# Side-chain preferences of a nanobody at a helix-and-loop site

A surface that mixes leucines, charged side chains and exposed backbone poses a chemical problem: a binder must cover the nonpolar groups without leaving buried polar ones unpaired. Here that surface belongs to the mitochondrial NADH-ubiquinone oxidoreductase 24 kDa subunit homolog C11E3.12 of *Schizosaccharomyces pombe*.

Target sequence: MKPIRFFKPENLQLAKAILARYPLRFQSAALVPLLDLAQRQHGTWIPPTAMYEIASLAGVSIDYVHSLILAYPNDFFWRPKKPRVRICNSWMCQQAAEEQGNSNWDSQCRSVATKYGFDVENTGCLGNCFQGPAMWINDKIYGVNTKEKLVDIMEALTQKKN

The binder is a 122-residue nanobody, numbered sequentially rather than by an antibody scheme.

Starting sequence: EVQLVESGGGLVQPGGSLRLSCAASGFTFSDYAMGWFRQAPGQEREFVALITWSGGSTDYEDSAKGRFTISRDNAKNTVYLQMNSLKPEDTGVYFCAASWGLFVDSRGYVKWGQGTQVTVSS

Here is the predicted structure of the unmutated complex.
């Protein structure tokens, strides 16, 4: 069995420290913190290389690690999240768009985001309505008030150019 | 070149003691957990003891608890097994082994020594 290295040196030390907190015959109790660490290092999901190294460090099967990820589907992800946009449709954001001359802002945002392959939803207040119009793109909230700004954001996130 | 070289085996009477040593070279010793295994003729290798990367935690098979002590010195790249109150059932070839993780199964160990014979008899 070849060791597969996923963790950066500092995170490998943390992983070993996490394992040291649990009895040696009960290392499976450390898997949740290890999966969290791996997902945080990788960004938003846990790649197979991380699963293999965690299994190796903890002395458990890769199948057990995968089963644990599947048992916590709201917390751990084994593939990249599908990109999506949540467009704020609160009254404050609608008013902000109208004051900027964008009475059809929701429709314009949908058209742009769909062209870049994002799933589009409406949502209520995102806590940024005073700088509106607001939207949530993947895991971040943006105040977006021009079509050009939205296109710039979409190009940066997809690495596509118009 | 990766090497694990065991020493300290021999013939001893029941109730006696032996101290096994395992010198490691050719790899970063402190990155690996270390274990001791033993093999009697005609049998599979059996887990004896395990020590974590830093030496902070240890585990033993049931018959070794209270009699054997595994330890390591990362500055000397050496792992030890102090065996006290030896019994005829402890007779076998003792292997030191290195693993990336914390395994009690021999299949989780990727670096092995050649073994040292321990014989306990009157």
């Amino acid at each position: 069995m070849k060791p597969i290295r996923f963790f950066k040196p500092e995170n490998l030390q943390l992983a070993k420290a996490i394992l040291a907190r649990y009895p040696l015959r009960f290392q499976s109790a450390a898997l949740v913190p290890l999966l969290d660490l791996a997902q945080r290092q990788h960004g938003t999901w846990i790649p197979p290389t991380a699963m293999y190294e965690i299994a190796s460090l903890a002395g458990v099967s890769i199948d057990y690690v995968h089963s644990l990820i599947l048992a916590y589907p709201n917390d751990f992800f084994w593939r990249p999240k599908k990109p999506r946009v949540r467009i704020c449709n609160s009254w404050m954001c609608q008013q902000a768009a109208e004051e900027q001359g964008n009475s059809n802002w929701d429709s314009q945002c949908r058209s742009v985001a769909t062209k870049y392959g994002f799933d589009v939803e409406n949502t209520g207040c995102l806590g940024n309505c005073f700088q509106g119009p607001a939207m949530w793109i993947n895991d971040k909230i943006y105040g977006v008030n021009t079509k050009e700004k939205l296109v710039d954001i979409m190009e940066a996130l997809t690495q596509k150019k118009n | 070149e990766v090497q694990l070289v065991e020493s300290g085996g021999g013939l001893v009477q029941p109730g006696g003691s032996l101290r096994l040593s395992c010198a490691a070279s050719g790899f970063t010793f402190s990155d690996y957990a270390m274990g001791w295994f033993r093999q009697a003729p005609g049998q599979e290798r059996e887990f004896v003891a395990l020590i974590t990367w830093s030496g902070g935690s240890t585990d033993y098979e049931d018959s070794a608890k209270g009699r054997f002590t595994i330890s390591r010195d990362n500055a000397k790249n050496t792992v030890y097994l102090q065996m006290n109150s030896l019994k005829p059932e402890d007779t076998g070839v003792y292997f030191c082994a290195a693993s990336w993780g914390l395994f009690v199964d021999s299949r989780g160990y990727v670096k092995w020594g050649q073994g040292t014979q321990v014989t306990v008899s009157s």

The structures and binding effects described here, however plausible, are predictions and not measurements. Each mutant is built on the best design so far, called the baseline, and compared with it.

## CDR3 along the target's loops

The mutant combining Val104 to Tyr and Val110 to Asn gains predicted affinity. Val104 lies against target Arg25 alone, whereas the tyrosine also covers target Leu24. Position 110 only grazes the target's N-terminus before and after. The broader ring is a plausible source of the gain, but the two edits are not tested separately. Both enter the baseline.

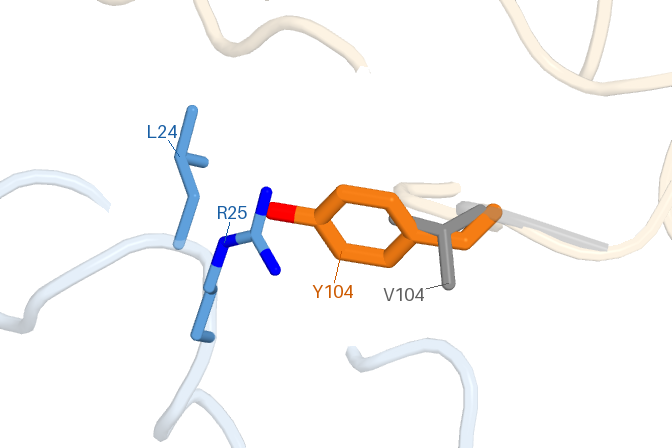
Val104 to Tyr beside target Leu24 and Arg25, with the old side chain in gray, the new one in orange and target residues in blue. Here and below, any dashes link polar atoms that lie close in one sampled model; the text counts only contacts that most of the models share.

Phe103 to Tyr merits a look, because it impairs modelled binding. Both rings rest on target Ser56 and Gly59, and tyrosine adds hydrogen bonds to the backbone of target Ala55 and Ser56. Among other shifts, binder Trp100 loses contact with target Pro3. The new bonds may not repay that loss or the cost of stripping water from the hydroxyl. Phe103 stays.

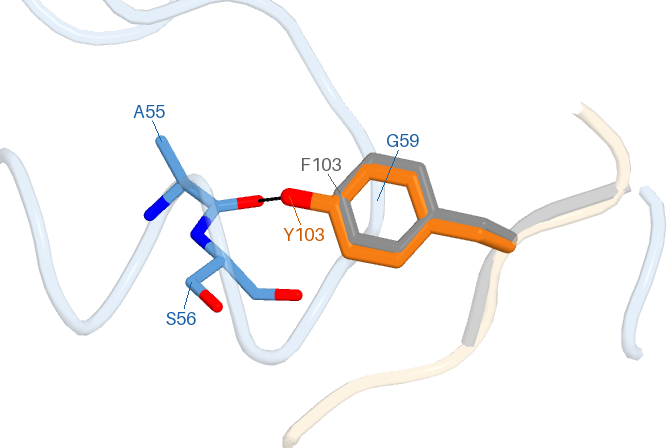
Phe103 to Tyr, with target Ala55, Ser56 and Gly59.

The computed outcome of Leu102 to Met for target engagement is a large loss. Leucine sits against target Gln27 while its backbone hydrogen-bonds to that of target Leu57. The mutant has no reliable placement, so its contacts cannot be read. Branched leucine may steady this part of the loop better than flexible methionine, and it is retained.

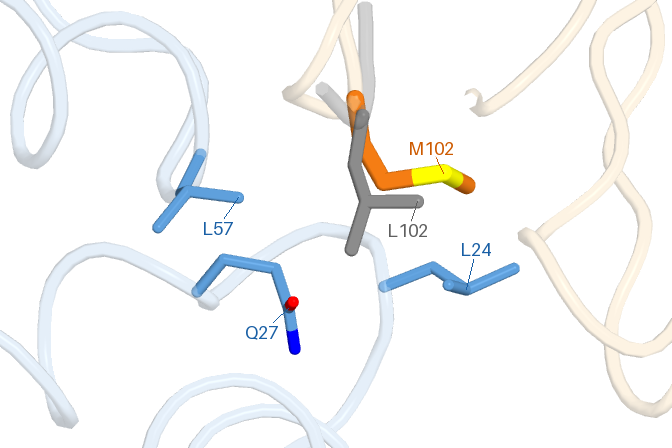
Leu102 to Met, with target Leu24, Gln27 and Leu57.

## CDR2 and CDR1 opposite basic residues

With Asp59 to Glu, the binder is expected to bind far less avidly. Asp59 forms a salt bridge with target Arg25, while the glutamate mutant's binding geometry is uncertain. Since the charge is unchanged, the extra methylene probably fits poorly. The edit is dropped.

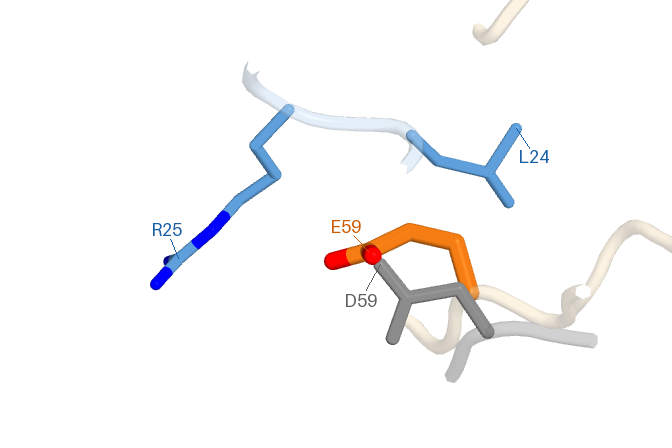
Asp59 to Glu, with target Leu24 and Arg25.

The predicted effect of Asp31 to Gly is much weaker binding. Asp31 hydrogen-bonds to target Lys16 through its backbone. Glycine could in principle do the same, yet no dependable complex emerges, perhaps because its conformational freedom loosens CDR1. Asp31 remains.

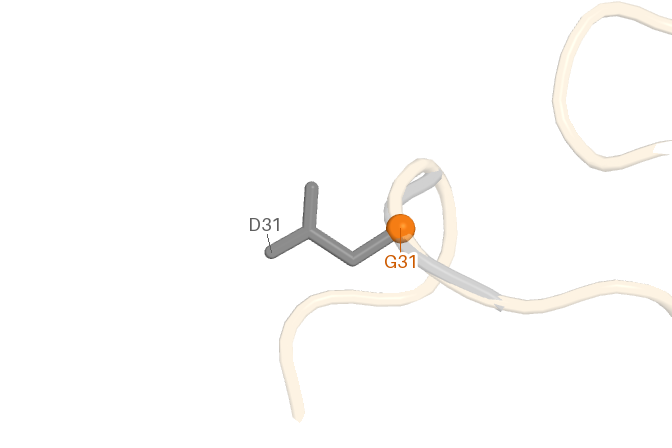
Asp31 to Gly, with the old binder laid onto the new pose and no target residue close enough to draw.

## Contacts around target Ser56 and Leu24

Phe103 to Trp registers as a large predicted improvement. The indole keeps the contacts with target Ser56 and Gly59, extends to Val60 and hydrogen-bonds to the Ser56 backbone. Binder Leu102 also gains contact with target Leu24. Tyrosine at this position made backbone hydrogen bonds too and fared worse, so the indole's larger surface and different geometry are the likelier explanation. Trp103 joins the baseline.

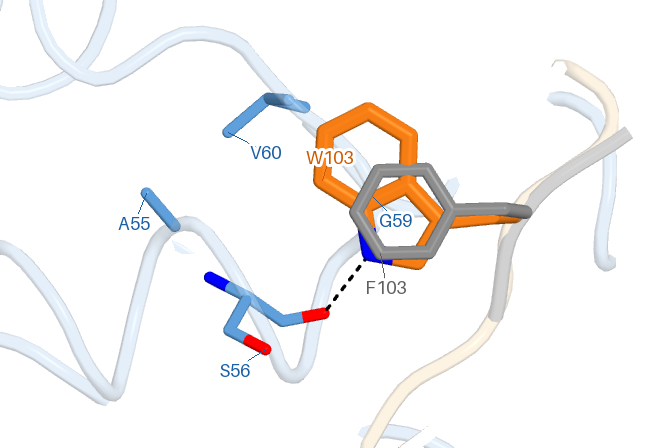
Phe103 to Trp, with target Ala55, Ser56, Gly59 and Val60.

The Ser57 to Ile mutant loses much of its predicted affinity. Binder Ser57 lies against target Leu24, seemingly a good partner for isoleucine, but the mutant cannot be positioned with confidence. A bulky, branched side chain may crowd this spot or distort CDR2. Serine is kept.

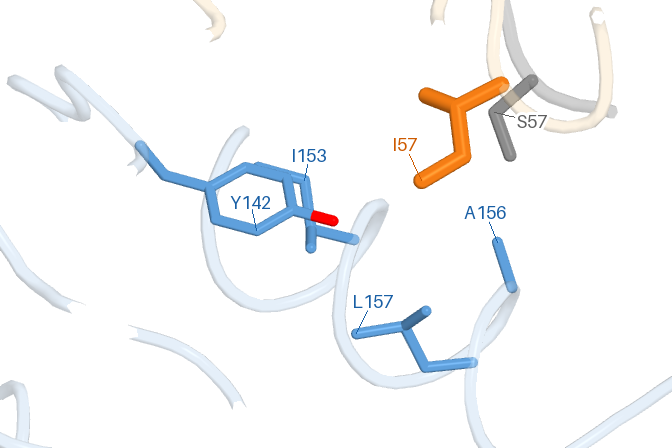
Ser57 to Ile, with the old binder laid onto the new pose and target Tyr142, Ile153, Ala156 and Leu157 drawn.

## The target's N-terminal region

Tyr32 to Met is of interest because it sharply impairs computed binding. Tyr32 only brushes target Pro3, and methionine makes no lasting contact. Elsewhere, binder Asp31 loses its hydrogen bond to target Lys16, and binder Trp100 comes away from target Arg5 and Leu12. This suggests that the tyrosine ring props up its neighbours, and it stays in the baseline.

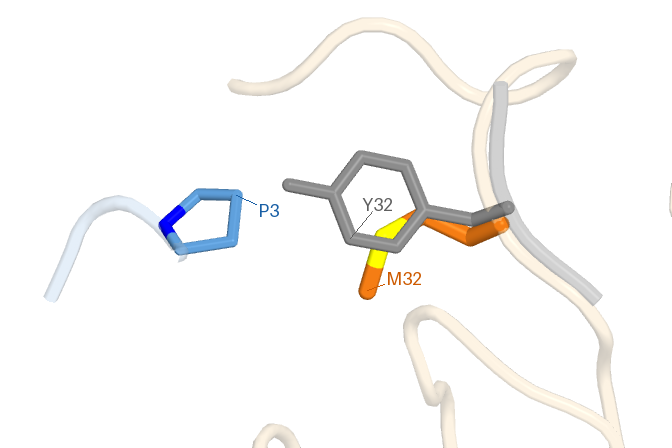
Tyr32 to Met, with target Pro3.

For Lys111 to His, the modelled outcome is essentially no change in engagement. Neither side chain touches the target consistently, and a lost contact between binder Trp53 and target Leu19 has no evident cost. The baseline keeps lysine.

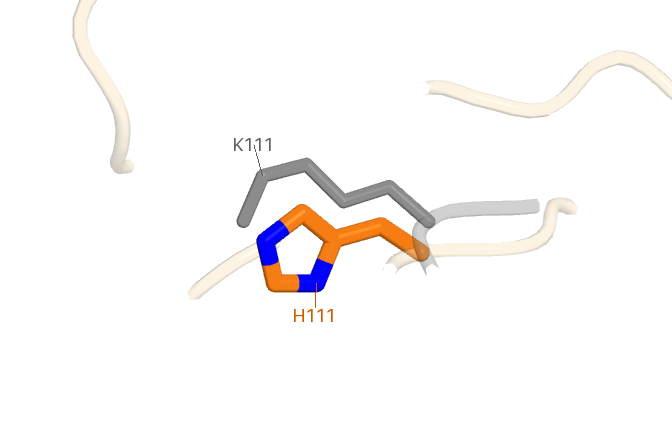
Lys111 to His, with no target residue close enough to draw.

With Trp100 to Phe, the binder is predicted to hold the target far less tightly. Trp100 spans target Arg5, Leu12 and Leu57 and donates a hydrogen bond to target Glu53. The mutant yields no trustworthy arrangement. Phenylalanine is smaller and lacks the indole NH, and either difference could matter. Trp100 is retained.

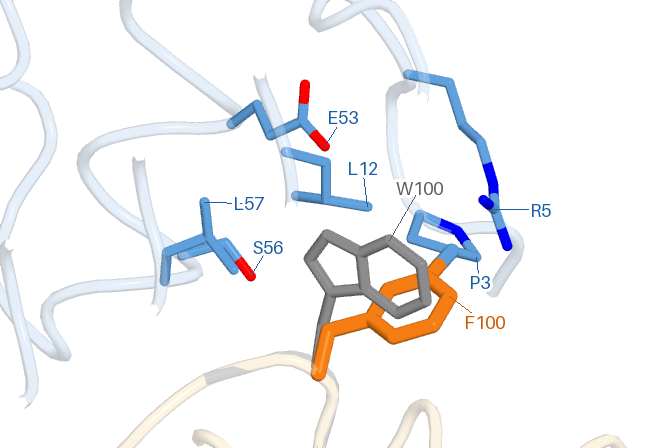
Trp100 to Phe, with target Pro3, Arg5, Leu12, Glu53, Ser56 and Leu57.

The expected effect of Asp59 to Trp is that binding gets much weaker. In this baseline, Asp59 touches target Leu24 as well as pairing with Arg25. Tryptophan removes the charge, adds bulk and leaves the complex poorly defined. Taken with the glutamate result, this suggests a need for a side chain that is both short and acidic. Asp59 stays.

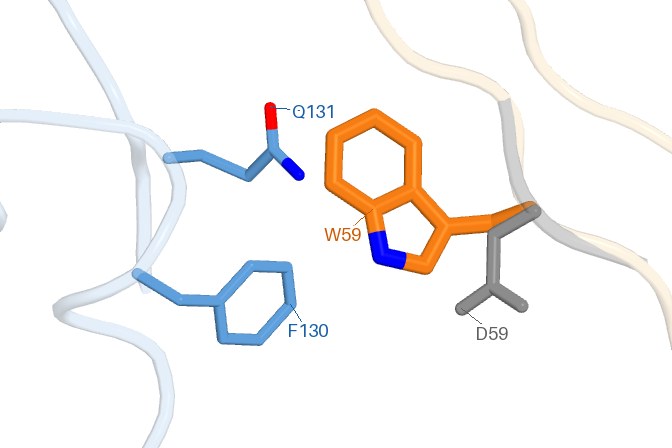
Asp59 to Trp, with the old binder laid onto the new pose and target Phe130 and Gln131 drawn.

Lys111 to Tyr comes out as a slight predicted improvement. Where lysine has no stable contact, tyrosine skims target Met1, Lys2 and Pro3. Binder Tyr32 now settles on Pro3 and binder Asn110 forms a main-chain hydrogen bond with Met1, while binder Trp53 leaves target Leu19. The small gain may reflect better seating of the target's N-terminus. Tyr111 is carried forward.

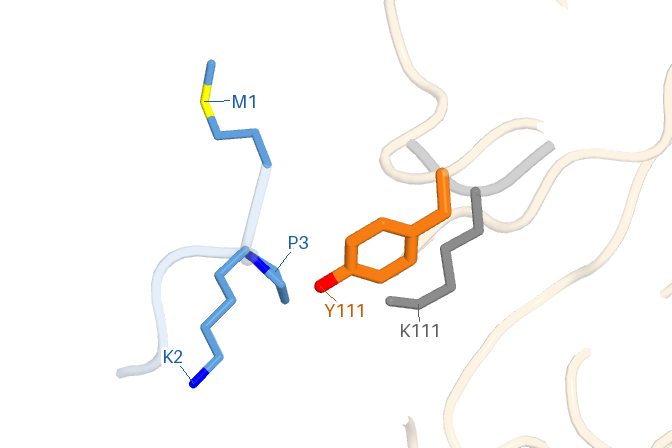
Lys111 to Tyr, with target Met1, Lys2 and Pro3.

## CDR3 over target Leu24 and Arg25

The Tyr104 to Trp mutant keeps about the same predicted affinity. Both rings cover target Leu24 and Arg25, and the indole also reaches Gln27. Binder Asp31 gains a salt bridge to target Lys16 and binder Trp53 regains target Leu19, but the backbone of binder Tyr60 loses its hydrogen bond to Arg25. These changes may offset one another, and tyrosine remains.

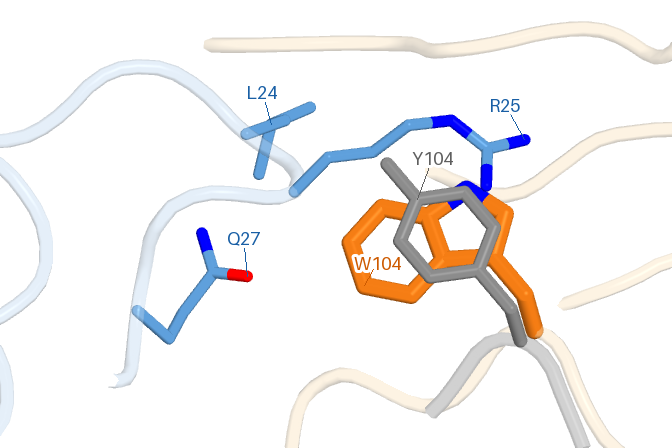
Tyr104 to Trp, with target Leu24, Arg25 and Gln27.

Tyr104 to Asp deserves attention because it weakens modelled binding. The ring's packing against target Leu24 and Arg25 disappears, and aspartate finds no steady partner despite the nearby positive charge. Binder Asp59 picks up contact with Leu24, apparently too little to compensate. Surface coverage seems to matter more than charge at position 104, and the edit is not kept.

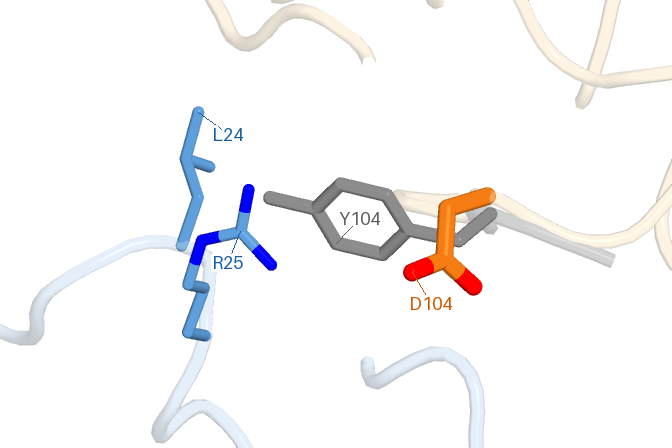
Tyr104 to Asp, with target Leu24 and Arg25.

## The whole interface

The best design of the series carries Phe103 to Trp, Val104 to Tyr, Val110 to Asn and Lys111 to Tyr. Its predicted binding is far better than that of the start, and its interface is modelled with confidence.

Final sequence: EVQLVESGGGLVQPGGSLRLSCAASGFTFSDYAMGWFRQAPGQEREFVALITWSGGSTDYEDSAKGRFTISRDNAKNTVYLQMNSLKPEDTGVYFCAASWGLWYDSRGYNYWGQGTQVTVSS

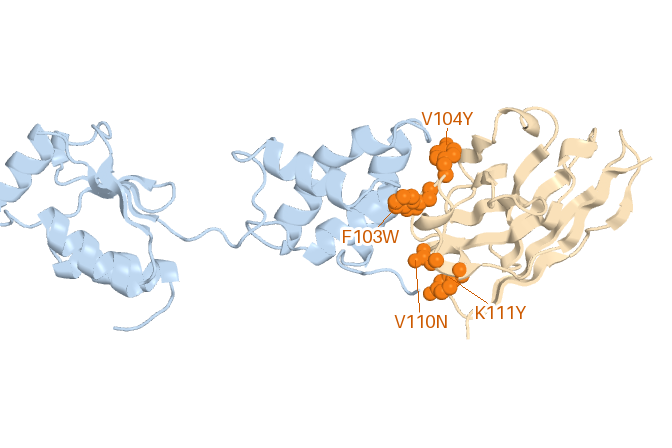
The final complex, with the target in pale blue, the binder in pale orange and side chains that differ from the start as orange spheres.

The predictions favor a CDR3 rich in large aromatic side chains. Trp100 covers target Pro3, Arg5, Leu12 and Leu57 while hydrogen-bonding to Glu53, and Trp103 lies across target Ser56, Gly59 and Val60. Either tyrosine or tryptophan at 104 suits target Leu24 and Arg25, and tyrosine at 111 adds a little. Around these, the favored binder keeps Leu102 against target Gln27 and Leu57, a short acid at 59 for target Arg25, a small serine at 57, and Asp31 and Tyr32 in CDR1.

The same predictions argue against a smaller ring at 100, tyrosine at 103, aspartate at 104, added bulk at 57 or 59, glycine at 31, and methionine at 32 or 102. Chemical similarity is a poor guide to safety at this site, since even swapping aspartate for glutamate or leucine for methionine carries a large computed penalty.